# Reworking a minibinder against TonB

The target was the energy transducer TonB from Burkholderiales, a protein that couples inner-membrane energy to transport across the outer membrane. The binding site comprised a short helix, the loops flanking it and the end of the chain.

Target sequence: MTIADAPAVAPDMEKPTHQTPPAAPQPPKVRKGIVPLVRVEPDYPPRAMAGNIEGSVIAHVTITPDGSVSAVSIVRSDPPKIFDQVAINALMRWKFSPGDADVIGEVALRFSLSE

Starting minibinder, 94 residues: DSYIDALLDFIEEEDKKEGRKLAKRVSKSDSPNKQLHIILKYLRKNVMKDVKSAKKFVKKAKKFYKKKYGSEYGEAGRTAIEYLEALLEYIKSQ

Backbone model:
């Protein structure tokens, strides 16, 4: 990728502000429908349970070659924020199949109170 | 070994017959979150019906868990208290 720049000011009055950035690393492809080997149910937030608030979280998990989750990123949550931390805490304890390289997986969690 | 068991233990301490009945009903679900919801619904309906009775129940629970687990309530006792206090705060807001 080449960043073209506007010409310098008269003749040397403006500094070139452009530089060629290093090539950006390509993000890993996000895998959907991944199935954990170890699944940990998230704790239900006390206030959400008391108020009968239900919801869902879509997250991306970074899975290391040993199958461990090294990072969790919340993509969407409805309602916002309420279930995010409990989702992160649980997903960090999930385990997936080992592989050759880091994988990003997409996981959906439902927070339901119905029996 | 869990906050579910801690809650059921205290409920049974307060009313043995109803506590045992609730524990049997709870055991039919294998999801801790659904078990907890069954317990909190029972409490809201039958025990923690208003602010006064809810405050009293929480106070008794803390005393029970302090006696059972020590001055810091233990991890199970602390977690149980968090859910009871959240229910109390919900009731206050109604």
């Amino acid at each position: 990728m080449t960043i073209a720049d506007a010409p310098a000011v008269a003749p040397d009055m403006e500094k070139p502000t452009h530089q060629t950035p290093p090539a950006a690393p390509q993000p890993p492809k996000v895998r959907k429908g991944i199935v954990p080997l170890v699944r940990v149910e998230p704790d239900y937030p006390p206030r959400a349970m008391a108020g009968n608030i239900e919801g869902s979280v879509i997250a991306h998990v970074t899975i290391t070659p040993d199958g461990s989750v090294s990072a969790v990123s919340i993509v969407r949550s409805d309602p916002p924020k309420i279930f995010d931390q409990v989702a992160i805490n649980a997903l960090m304890r999930w385990k997936f199949s080992p592989g050759d390289a880091d994988v990003i997986g997409e996981v959906a969690l439902r927070f339901s109170l119905s029996e | 070994d869990s906050y579910i068991d801690a809650l059921l233990d205290f409920i049974e301490e307060e009313d043995k017959k109803e506590g045992r009945k609730l524990a049997k009903r709870v055991s039919k679900s294998d999801s801790p979150n659904k078990q907890l919801h069954i317990i909190l619904k029972y409490l809201r309906k039958n025990v923690m019906k208003d602010v006064k009775s809810a405050k009293k129940f929480v106070k008794k629970a803390k005393k029970f868990y302090k006696k059972k687990y020590g001055s810091e309530y233990g991890e199970a006792g602390r977690t149980a208290i968090e859910y009871l206090e959240a229910l109390l705060e919900y009731i206050k807001s109604q």

Binder S31 and N33 met the target loop at E41 to Y44. Binder helix 3 lay against target M49, N52 and the tail, L113 to E115, while helix 5 covered target P46, R47, A50 and G51.

All structures were computed, and every effect reported here reflects a model's assessment of the predicted interface, not a measurement. Each candidate carried replacements in the binder and was compared with the working design, the best one so far.

## Helix 5 and the target helix

The first candidate combined Y83L and Y90V. Y83 had hydrogen-bonded to the backbone of target Y44 and rested on P46, while Y90 covered target A50 and G51. Predicted affinity fell. Both new residues kept the packing partners, but leucine could not make the hydrogen bond, and helix 3 lost bonds to target N52 and S114. Either replacement could have been responsible.

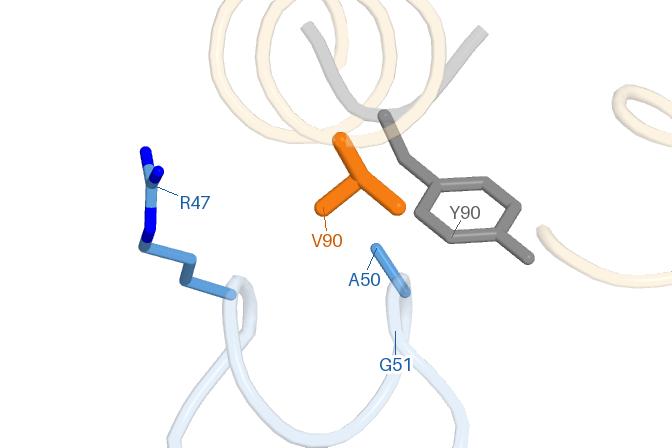
Y90V beside target R47, A50 and G51, with the old side chain gray, the new one orange and target residues blue. Dashes in these pictures mark polar contacts in a single prediction; a bond that most other predictions lack is treated as absent in the text.

Y83F came with A86F, which replaced an alanine nestled against target P46 and R47. Again, predicted affinity fell. F86 kept those neighbors, but F83 had no stable contact. The missing hydroxyl may have released position 83, or the new ring at 86 may have displaced it.

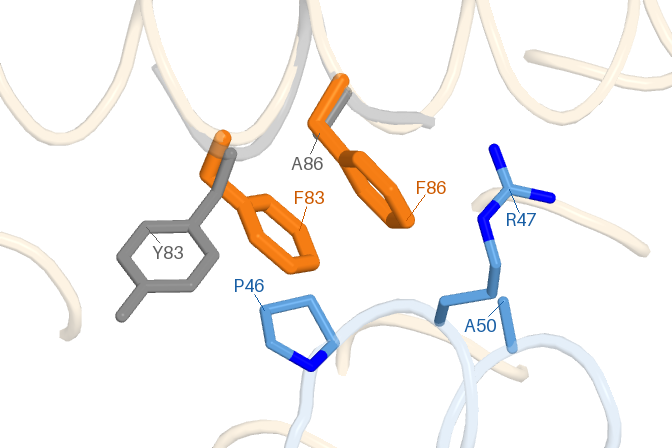
A86F and Y83F near target P46, R47 and A50, with the old binder laid onto the new pose.

## The loop at target E41 and neighboring contacts

S31R, N33D and Y83E were tested together. S31 and N33 had both hydrogen-bonded to target E41, N33 also to the backbone of P42 and Y44, and Y83 to that of Y44. Predicted affinity fell sharply, and no reliable complex emerged. Aspartate lacks asparagine's donor group and would face an acidic loop, a plausible but unisolated cause.

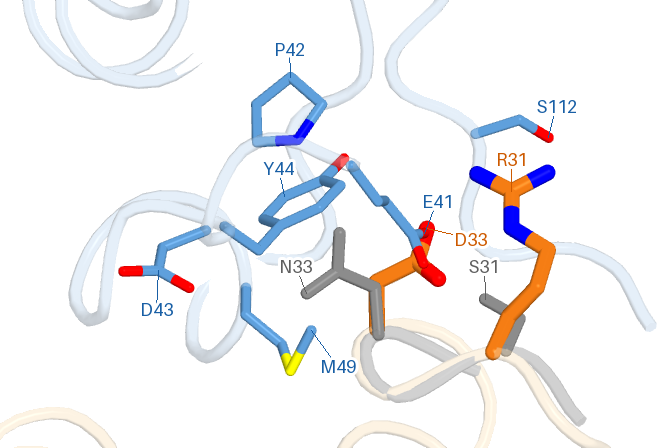
N33D and S31R near target E41 to Y44, with the variant laid onto the earlier design's pose.

Another candidate carried N33M, K34L and A86Y. Besides N33's bonds to the loop, this altered K34's hold on target S114 and E115 and A86's fit against P46 and R47. The result was a steep fall in predicted affinity, with no trustworthy placement. Lost hydrogen bonds and crowding were both possible explanations.

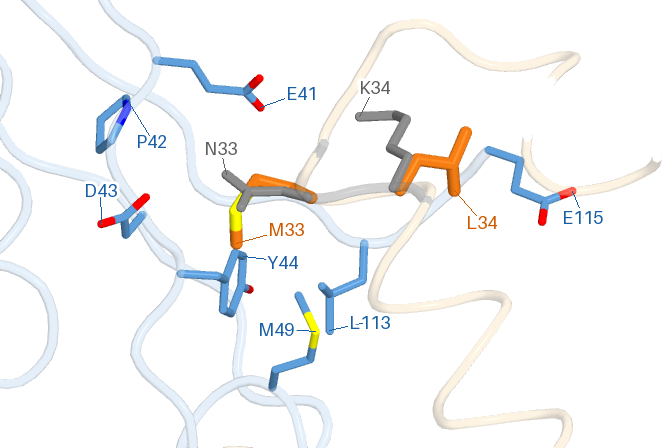
N33M and K34L near target E41 to Y44, L113 and E115, with the variant laid onto the earlier design's pose.

## The far end of helix 5 and the loop before helix 3

Y90T alone replaced the ring lying over target A50 and G51. Predicted affinity fell. Threonine reached A50 but not G51. Glycine leaves the backbone exposed, and a flat ring probably covered it better than a short, branched side chain.

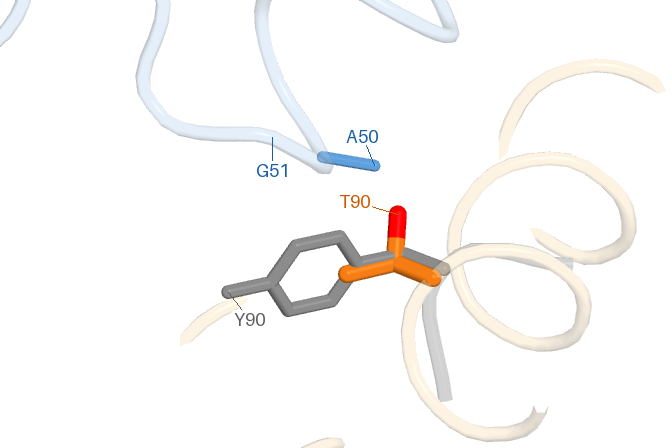
Y90T beside target A50 and G51.

E82R and A86E changed a residue that only grazed target P46 and the alanine against P46 and R47. Predicted affinity fell a long way, and the model could not place the binder with confidence. Glutamate might seem a partner for R47, but it may have been too large or polar for this spot; E82R could also have contributed.

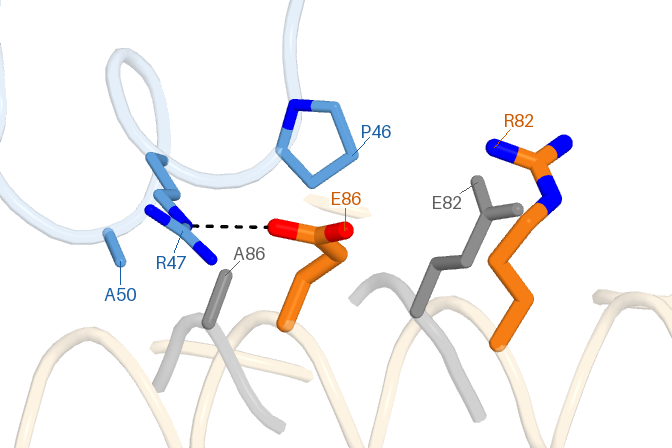
A86E and E82R near target P46, R47 and A50.

S29R was paired with Y90H. S29 had no lasting contact, and Y90 lay on target A50 and G51. Predicted affinity rose, and this became the working design. R29 formed a salt bridge with target E115, while histidine kept a flat ring over A50 and G51. The new charge pair was a likely contributor, though neither replacement was tested alone.

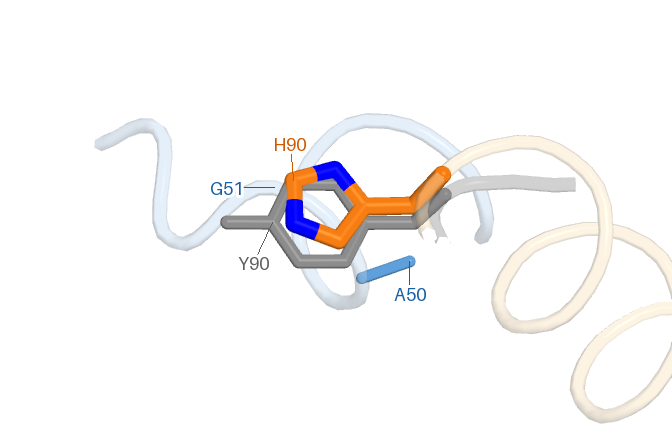
Y90H beside target A50 and G51.

## Around target P46, M49 and A50

L40E and Y83F replaced the leucine on target M49 and the tyrosine bonded to the Y44 backbone. A large fall in predicted affinity followed. E40 touched M49 and A50, presumably at the cost of putting a charge against nonpolar groups, and F83 kept P46 but lost the hydrogen bond.

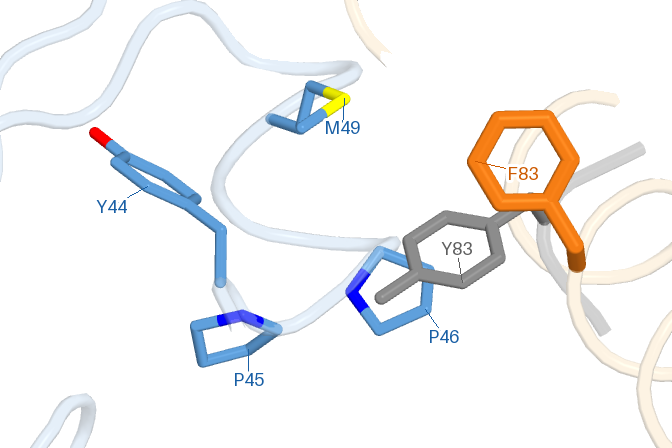
Y83F beside target Y44, P45, P46 and M49.

Y3W, S31E and A86L came next. Y3 had brushed target D43, S31 had bonded to E41, and A86 had sat against P46 and R47. Predicted affinity fell steeply, leaving no dependable pose. Repulsion between E31 and target E41 was one possible cause, and added bulk at 86 another.

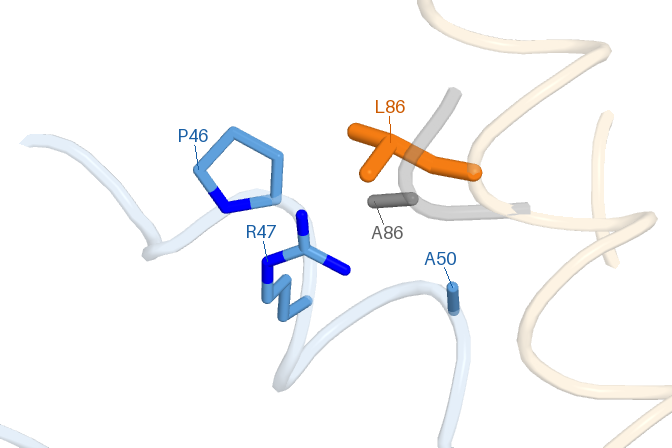
A86L near target P46, R47 and A50.

Y83L returned with L87F, changing the tyrosine on target Y44 and P46 and a leucine that scarcely reached A50. Predicted affinity fell heavily. F87 settled on A50, but the bond to Y44 vanished, as did contacts with target R47, N52 and S112. The new packing apparently could not offset these losses.

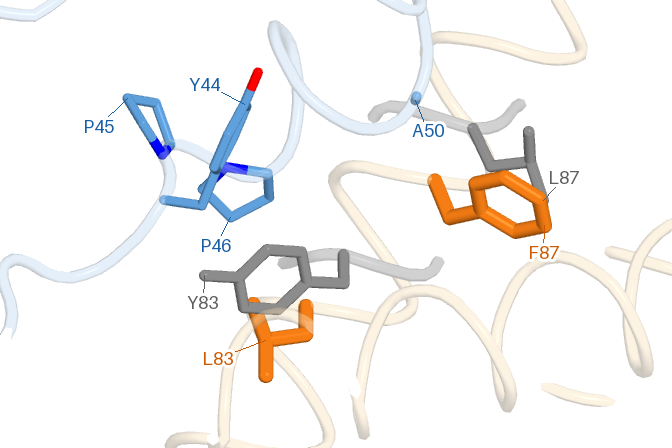
Y83L and L87F near target Y44, P45, P46 and A50.

H37Y replaced a histidine that leaned on target M49 and L113 and hydrogen-bonded to N52 and the L113 backbone. Predicted affinity held about level, and the replacement was not kept. Tyrosine preserved the packing and the N52 bond while losing the backbone bond, suggesting that either ring could serve.

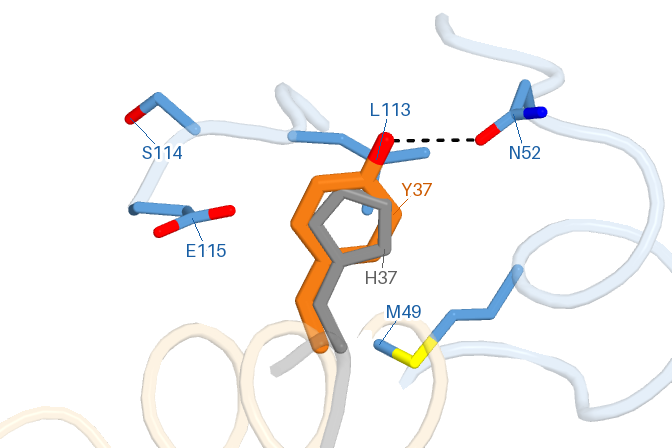
H37Y among target M49, N52 and L113 to E115.

L40F and L87Q changed the leucines on target M49 and at the edge of A50. Predicted affinity was essentially unchanged, so the working design stood. F40 made no stable contact and binder H37 lost M49 and N52, but Q87 reached A50 and binder Y83 reached M49. Gains and losses may have cancelled.

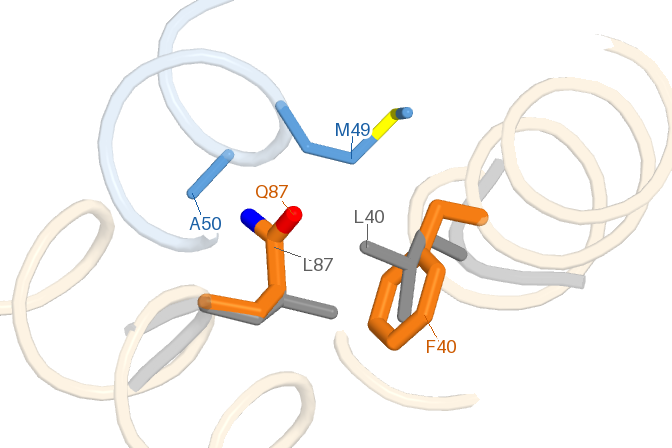
L87Q and L40F near target M49 and A50.

L40M changed only the leucine resting on target M49. This time predicted affinity rose, and M40 joined the working design. It touched both M49 and A50, and binder Y83 also reached M49. Flexible and uncharged, methionine probably fitted this surface better than branched leucine, rigid phenylalanine or charged glutamate.

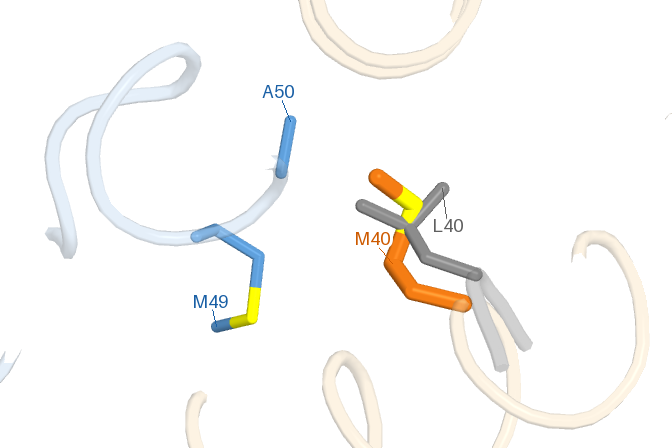
L40M beside target M49 and A50.

E82D and A86L revisited the glutamate at the fringe of target P46 and the alanine against P46 and R47. Predicted affinity fell drastically, with no credible complex. Every enlargement at 86 had accompanied a fall, suggesting limited room, although none was tested alone.

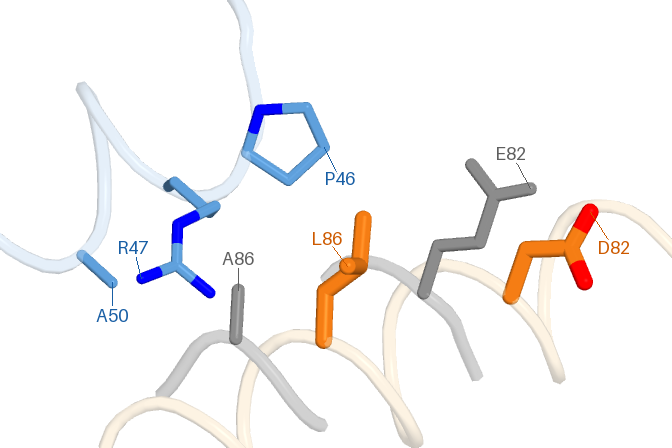
A86L and E82D near target P46, R47 and A50.

## Helix 3, the target's tail and adjoining helix 5 positions

K34S, H37R and Y83F were combined. K34 had bonded to the backbone of target S112 and S114, H37 had lain on M49 and L113, and Y83 had held Y44, P46 and M49. Predicted affinity fell severely, and the binder's placement became uncertain. Disturbing both helices' contacts at once may have been too much.

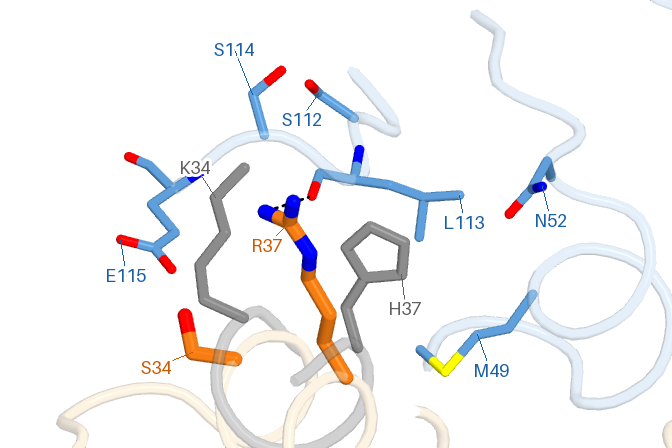
H37R and K34S near target M49, N52 and S112 to E115.

N33V and K41P replaced the asparagine bonded to target E41, P42 and Y44 and a binder lysine just within reach of target E115. Predicted affinity fell far, again without a reliable pose. Valine's side chain cannot hydrogen-bond, and proline tends to break helices, so either could have been the cause.

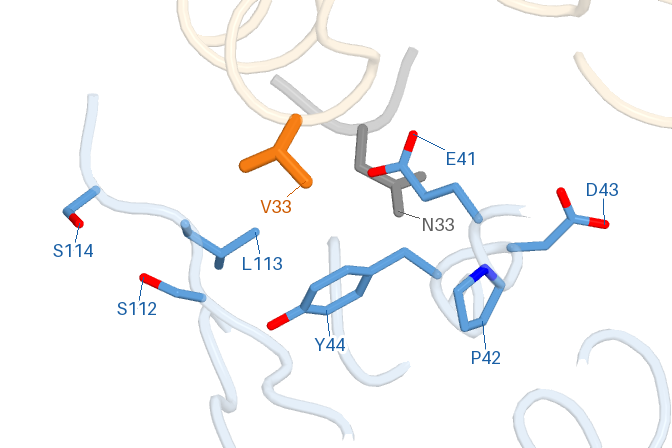
N33V near target E41 to Y44 and S112 to S114, with the variant laid onto the earlier design's pose.

L87Y replaced the leucine skimming target A50. Predicted affinity stayed about the same, and the replacement was set aside. Tyrosine made firmer contact with A50, which seemingly added little by itself.

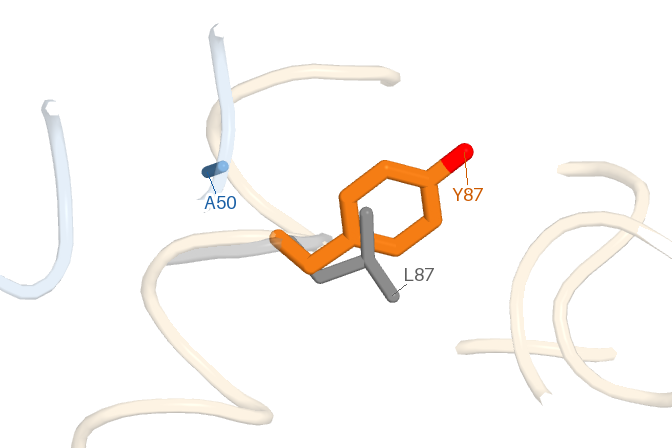
L87Y beside target A50.

H37Y, T79S and L87Y were then tried together. H37 had engaged target M49 and L113, T79 had no stable contact, and L87 lay at the edge of A50. Predicted affinity rose, and all three entered the working design. Y37 extended its packing to target S114 and E115, and Y87 rested on A50. Binder R29 and I38 gained packing on E115 and Y3 bonded to target D43, while K34 lost its backbone bonds. Each tyrosine had been neutral alone, H37Y on an earlier design, and S79 made no stable contact, so the gain could not be assigned to one replacement.

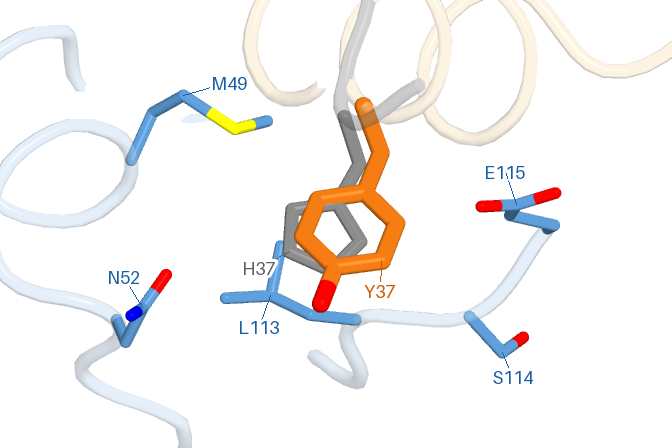
H37Y among target M49, N52 and L113 to E115.

Y83E alone replaced the tyrosine that bonded to the target Y44 backbone and lay on Y44, P46 and M49. Predicted affinity fell sharply. Glutamate retained only P46, and some binder contacts with target D43 and the tail also disappeared. It likely failed to supply either the ring's nonpolar surface or the hydroxyl's hydrogen bond.

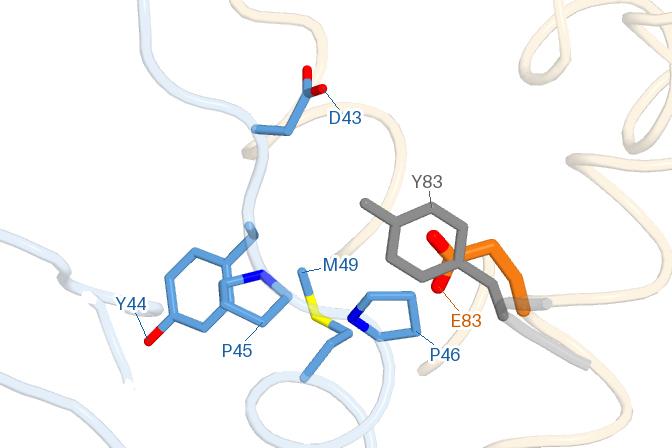
Y83E near target D43 to P46 and M49.

## The resulting interface

The best design carried S29R, H37Y, L40M, T79S, L87Y and Y90H. Its predicted affinity was far above that of the starting design, and its interface was modelled with confidence.

Final sequence: DSYIDALLDFIEEEDKKEGRKLAKRVSKRDSPNKQLYIIMKYLRKNVMKDVKSAKKFVKKAKKFYKKKYGSEYGEAGRSAIEYLEAYLEHIKSQ

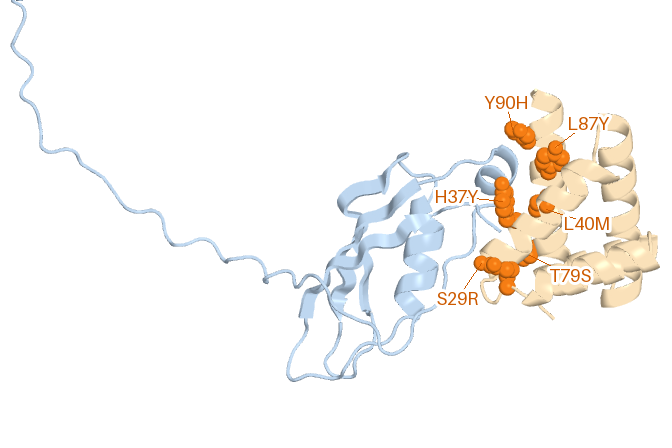
The final complex, with the target pale blue, the binder pale orange and side chains that differ from the start shown as orange spheres.

## What this target wants from a binder

The predictions favored a binder that held the backbone of target P42 and Y44 through N33 and Y83, with a small hydroxyl at 31 for target E41. The evidence was most direct for Y83, since positions 31 and 33 were only changed alongside others.

Over the target helix, they favored alanine at 86 against P46 and R47, leucine at 36 and methionine at 40 on M49, and a flat ring at 90 over A50 and G51. Position 87 was more tolerant. At the tail, they favored a ring at 37 bridging target M49 and L113, and basic residues around E115, where binder R25 and K41 formed the final salt bridges and R29 and K34 packed.

The predictions argued against removing Y83 or putting a short, branched residue at 90. Less certainly, they disfavored replacing N33, enlarging A86, placing proline in helix 3, or adding acidic side chains beside target E41 or the nonpolar patch at P46 and M49.